# Editing a minibinder against an MmcQ/YjbR family protein

The target is an MmcQ/YjbR family DNA-binding protein from Bacteroidota, and the sequence used may be a single domain of it.

Target: MTIEELQDICRELPGVTEDIKWENDLCFCVESKIFLVVGLNQSPATASFKATPEEFAAMTERSGFAPAPYLARHHWVLAKSIHHLTRQEWAQHARKAYELVVAKLPKKVQQALQQR

Starting binder, 65 residues: QEEEEEDEEAENQLMLALEILLEEAESGGNSALAKEIRRIIRILRRIRRKRRRERRRRLRARRQR

The two are predicted to dock like this:
């Protein structure tokens, strides 16, 4: 699992953009709202993503995962290495994180994203 | 030295968290909280810019030795 593979996964989601914030954080966004972040300052790279409460509870009990710093109350999960999940698992989590953010957007925006 | 690099990483984690918390405040309609978070982010950006300027001056001084 590489950073380029994660970029490919996120690029398949409608309306996703990338931005480097704070010099070391590769942020994947939809409508300028962050849903998944890669920490480039680590080797191997880390990643954090928005999760459902159920997903958060299950994942933060697994070795190699923790509540994201400052963001536990918002159910963000930190993967301590991008290698702790397969490509397929990353695709599932990235899509879920994306969907959670999109669900809070105005319905017209949601419909526009779905029509590509 | 190495402590400065760890401080910058901790600062990056805080800045990222603040950005995400700002988004949550905006989504929840808490405009007062959003304004306060924006103010904090601006202060931290100013501090970071000042720190980078100082680091460049120290590196330049070392090369002249």

The site combines strands, loops and the edge of a helix. Target I34, V37 and W76 lie on strands, flanked by loops carrying W22 and E23 on one side and P69, Y70 and L71 on the other, with helical H74 nearby. The binder lays helix 1 along this surface, while helix 2 reaches target W22 and E23.

All structures and outcomes here are computed, and none has been tested by experiment. Each variant is compared with the parent, the best design up to that point, and edits always refer to binder residues.

## 1. A17E

Binder A17, in helix 1, rests against target Y70 and L71. The prediction flags A17E as probably binding more loosely than the parent. The variant has no reliable pose, so its contacts cannot be read. Glutamate likely brings too much bulk and charge to a close, nonpolar contact.

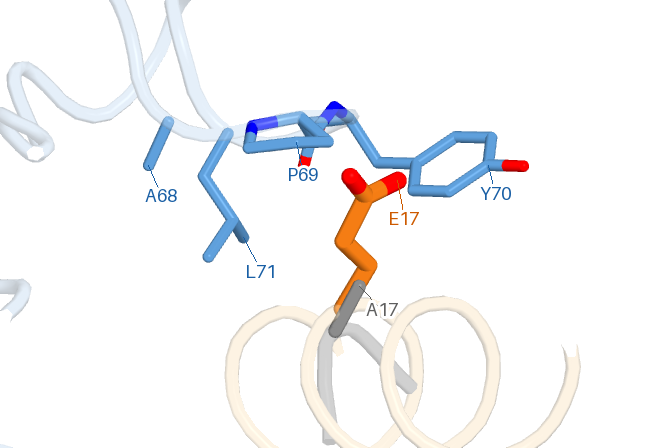
A17E laid onto the parent's pose near target Y70 and L71, with the old side chain gray, the new one orange and target residues blue. Each close-up shows one of several predicted models, with close polar atoms joined by dashes; the text follows the consensus of the predictions, so the two can differ.

## 2. N12M+A17V

In helix 1, N12 lies against target W22 and hydrogen-bonds to its backbone, while A17 meets target Y70 and L71. Together, the edits make for a worse predicted binder. The model cannot place the variant with confidence. Methionine cannot replace the amide's hydrogen bond, and branched valine may crowd the loop, so either could be responsible.

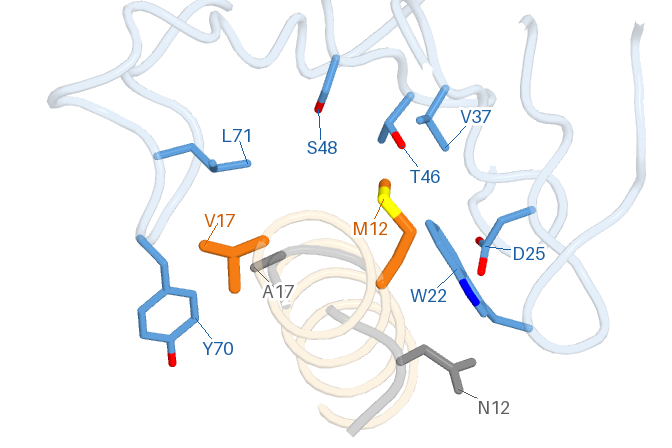
N12M+A17V with target W22, D25, Y70 and L71.

## 3. Q13M+E19L

Binder Q13 only grazes target P69 and Y70. E19, also in helix 1, contacts target I34 and forms a salt bridge with target K21. The predicted result is a loss in affinity. No dependable pose emerges. Leucine removes the charge that pairs with the lysine, a plausible cost, although Q13M may contribute.

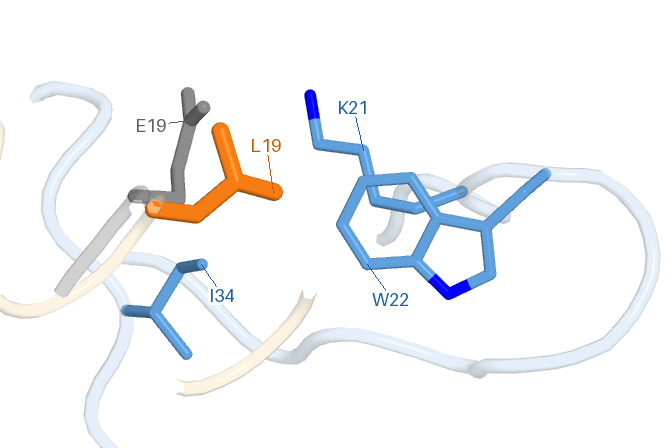
E19L with target K21, W22 and I34.

## 4. R52K

Binder R52, in helix 2, lies against target E23 and forms a salt bridge with it. R52K is modelled as a neutral change. Lysine keeps the bridge, and binder R48 gains one to the same glutamate. Either positive side chain appears adequate here, and the parent is retained.

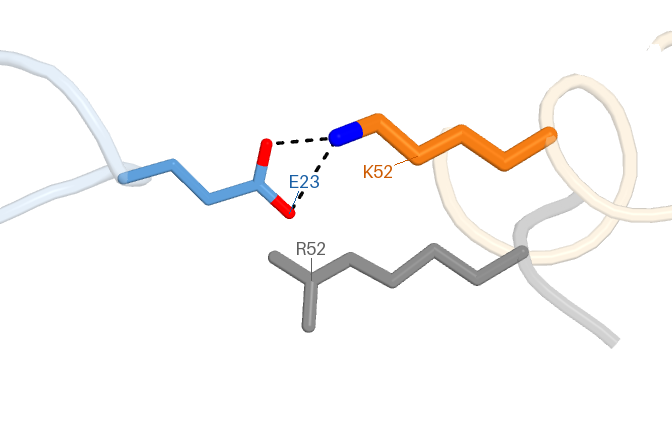
R52K with target E23.

## 5. M15E+L16V

These helix 1 neighbours make nonpolar contacts, M15 with target W22 and L16 with target V37. In silico, M15E+L16V should lower affinity. The binder's placement becomes uncertain. Glutamate is a poor partner for an indole face, and valine has less reach and helix propensity than leucine, but the two effects cannot be separated.

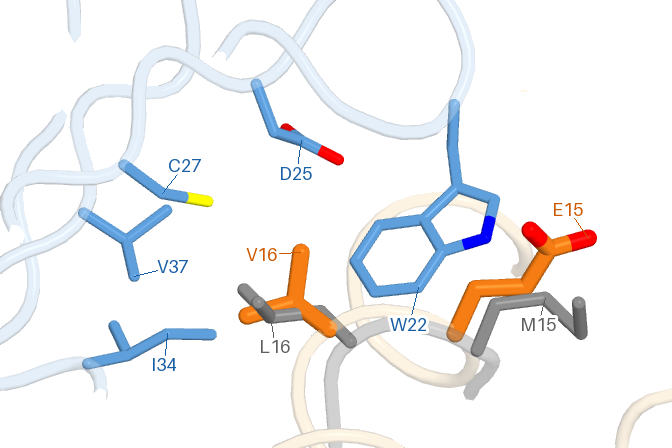
M15E+L16V with target W22, I34 and V37.

## 6. L21M+E24Q

Further along helix 1, L21 contacts target L71 and H74. Binder E24 also touches that histidine and forms salt bridges with target K50 and K104. The variant is expected to lose affinity. It yields no trustworthy pose. Neutral glutamine gives up the charge pairing, and flexible methionine may fit less firmly than leucine.

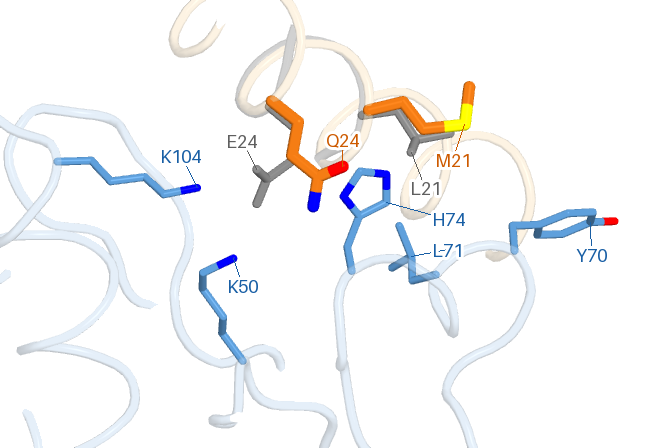
L21M+E24Q laid onto the parent's pose, with target K50, L71, H74 and K104.

## 7. I20E+E23M

In helix 1, I20 sits against target L71 and W76, while binder E23 touches target K33 and hydrogen-bonds to the backbone of target I34. The variant is predicted to bind less tightly than the parent. Its pose is unresolved. The pair likely mismatches both sites, putting a charge in a hydrophobic patch and removing a backbone hydrogen-bond partner.

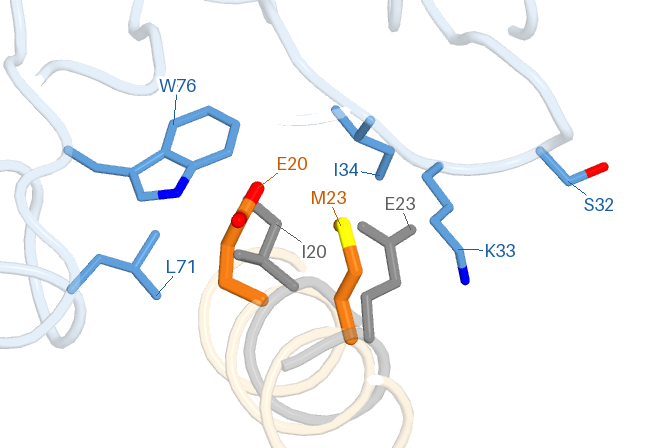
I20E+E23M laid onto the parent's pose, with target K33, I34, L71 and W76.

## 8. E9I+L21F

Binder E9, early in helix 1, hydrogen-bonds to target N41, and L21 contacts target L71 and H74. These edits make for a far better predicted binder, and both are carried forward.

I9 now leans on target Q42. F21 keeps the leucine's partners, and binder I20 gains contact with target H74. The aromatic ring may fill the space beside the histidine more fully, while isoleucine trades a polar contact for nonpolar packing. Neither edit is tested alone, so the gain belongs to the pair.

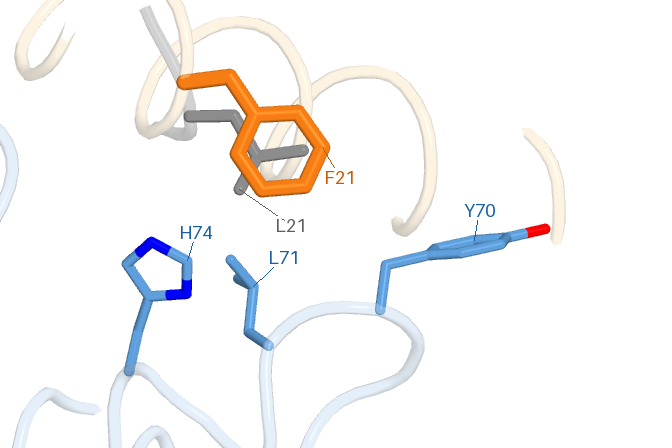
L21F with target Y70, L71 and H74.

## 9. E5L+R63G

Neither E5, near the start of helix 1, nor R63, near the end of helix 2, has a stable contact with the target. The prediction is a gain in affinity, and this variant becomes the parent.

L5 settles against target N41, while G63 still makes no steady contact. Leucine may extend the interface along helix 1, though an indirect effect of R63G cannot be excluded.

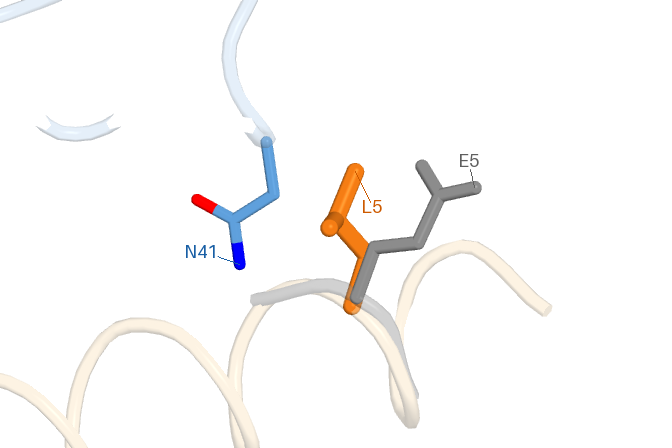
E5L with target N41.

## 10. A17G

Binder A17 still rests on target Y70 and L71. Replacing it with glycine is predicted to be about neutral, and the parent keeps alanine. G17 only brushes the two residues, but binder F21 gains contact with target Y70, perhaps compensating for the lost methyl group. Taken with the glutamate and valine variants, this suggests that position 17 mainly needs to be small.

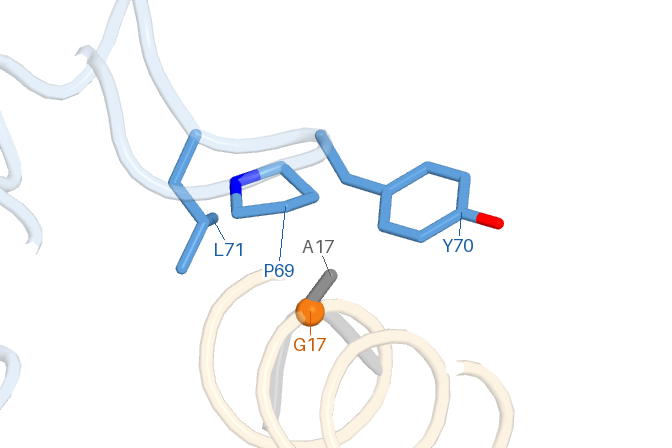
A17G with target P69, Y70 and L71.

## 11. Q13E+L14F

In the current parent, Q13 lies against target P69 and L14 against target Y70. In silico, Q13E+L14F should lower affinity sharply.

E13 keeps the proline contact, reaches target L78 and hydrogen-bonds to target S48, while F14 stays on the tyrosine. Binder E8, I9 and N12 find new partners in target Q42, L78 and N41, respectively. However, binder L5 leaves target N41, N12 loses a hydrogen bond to target D25, and I20 leaves target H74. The helix may be reseated less favorably, or the new charge may be costly to bury, but the contacts do not settle the cause.

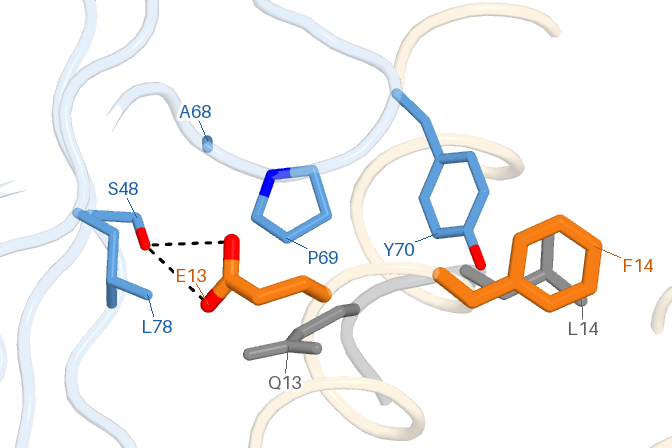
Q13E+L14F with target S48, P69, Y70 and L78.

## 12. S27F

Binder S27, late in helix 1, has no lasting contact with the target. The S27F variant is expected to keep about the parent's affinity and is not adopted. F27 reaches target K104, but contact with a flexible lysine at the edge of the site probably adds little.

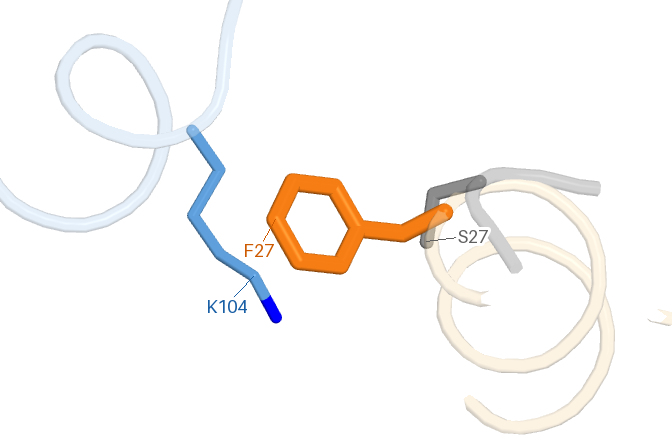
S27F with target K104.

## 13. L14A+M15I

Binder L14 and M15 face the flanking loops, contacting target Y70 and W22, respectively. The prediction flags the variant as probably binding far more loosely than the parent. No credible pose is obtained. Alanine removes much of the surface offered to the tyrosine, and isoleucine, branched next to the backbone, may suit the helix or the tryptophan poorly. Their shares of the loss are unknown.

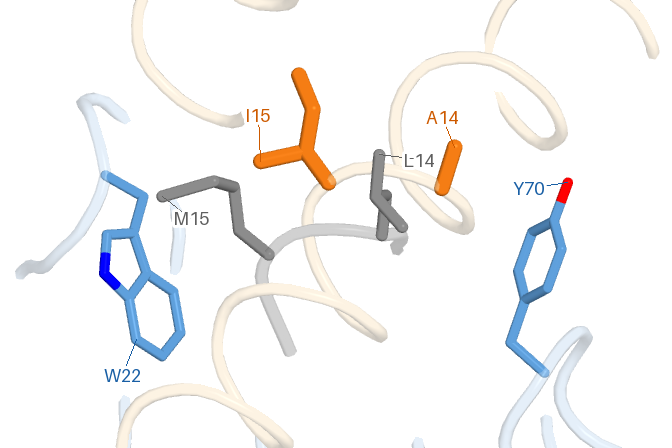
L14A+M15I with target W22 and Y70.

## 14. E19F+R52E

Binder E19 now lies against target W22 and I34, and R52 pairs with target E23. Together, the edits make for a much worse predicted binder.

F19 keeps both partners and adds target K21, whereas E52 loses steady contact. Binder I9, N12 and Q13 gain contacts with target T46, N41 and S48, but binder L5, L16 and I20 lose theirs with target N41, W22 and H74, respectively. Repulsion between binder E52 and target E23 is a plausible cause. The bulky ring may also displace helix 1, and both variants that make position 19 hydrophobic fare worse, each with a second edit.

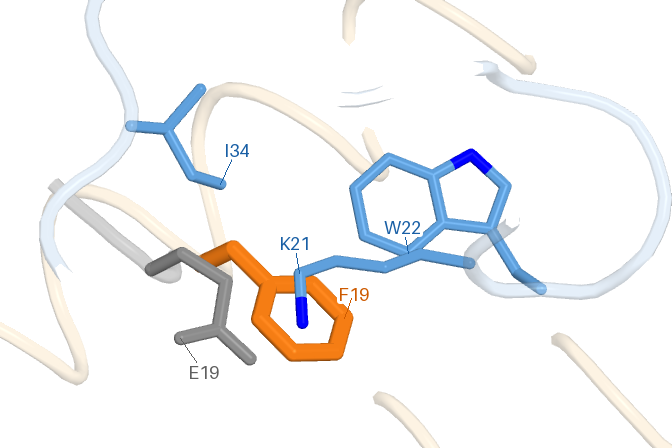
E19F with target K21, W22 and I34.

## 15. E8K+E24R

In helix 1, E8 makes only marginal contact with target N41, and E24 now hydrogen-bonds to target H74. The computed outcome is a large loss in affinity. The model finds no convincing placement. Arginine at position 24 would bring positive charge near target K50 and K104, although the charge reversal at position 8 may also matter.

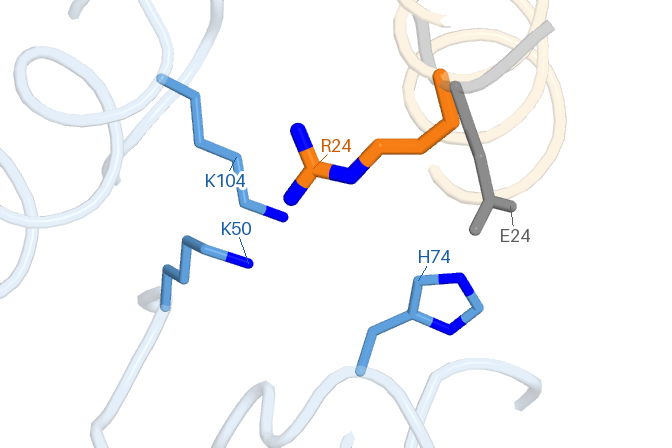
E24R laid onto the parent's pose, with target K50, H74 and K104.

## 16. M15L

Binder M15 rests on target W22. M15L is predicted to give a better binder and is carried forward.

L15 keeps the tryptophan contact, and binder N12 regains its hydrogen bond to that residue's backbone. Binder R45, in helix 2, now touches target W22 and forms a salt bridge with target E23. Binder R52 loses its own bridge to that glutamate, and I20 leaves target H74. As the only edit, M15L accounts for the gain. Leucine is uncharged, helix-friendly and less flexible than methionine, and may seat the tryptophan loop better than the other residues tried.

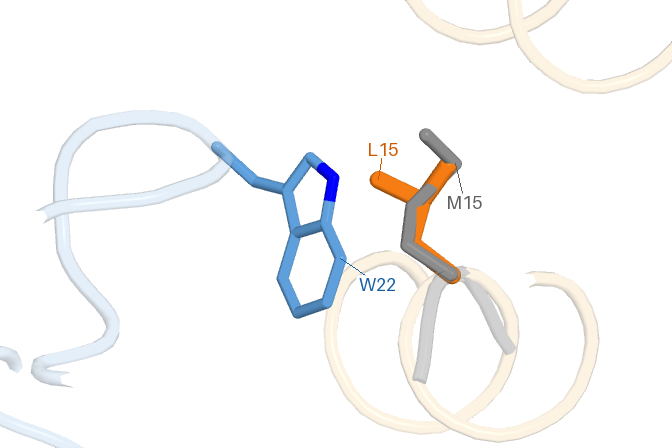
M15L with target W22.

## The best design and what the target favors

The best design is variant 16, which carries E5L+E9I+M15L+L21F+R63G. It is predicted to bind far better than the start, and its interface is modelled with confidence.

Final binder: QEEELEDEIAENQLLLALEIFLEEAESGGNSALAKEIRRIIRILRRIRRKRRRERRRRLRARGQR

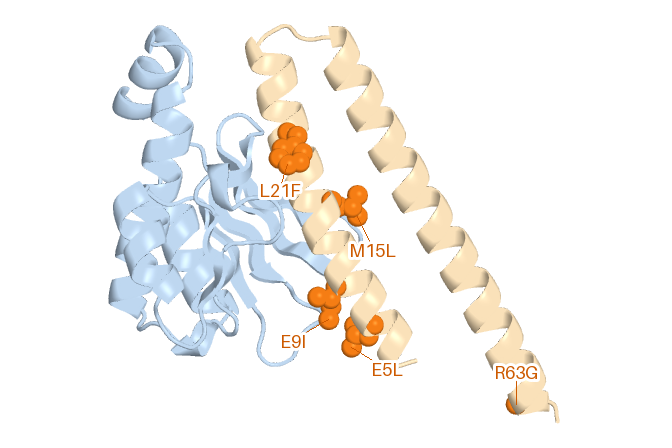
The final complex, with the target pale blue, the binder pale orange and side chains that differ from the start as orange spheres.

The predictions favor a hydrophobic face on helix 1. Binder L16 and I20 cover the patch around target L71 and W76, with L16 also reaching target W22, I34 and V37, while binder L14 meets target Y70. Single edits support leucine at position 15, against target W22, and alanine or glycine at position 17. Paired edits support phenylalanine at 21, beside target H74, and nonpolar residues at 5 and 9, against target N41 and Q42.

Around this face, the favored designs keep polar partners: binder N12 for target D25 and the W22 backbone, binder E23 for the target I34 backbone, and binder E24 for target H74. They also retain binder Q13 and E19. Helix 2 offers positive charge to target E23, finally through R45 and R48.

The predictions disfavor acidic residues at binder positions 15, 17 and 20, bulk at 17, shorter side chains at 14 and 16, and charge reversal at 24 or 52, although most of this evidence comes from paired edits. Added contacts alone, as at position 27, do not ensure a predicted gain.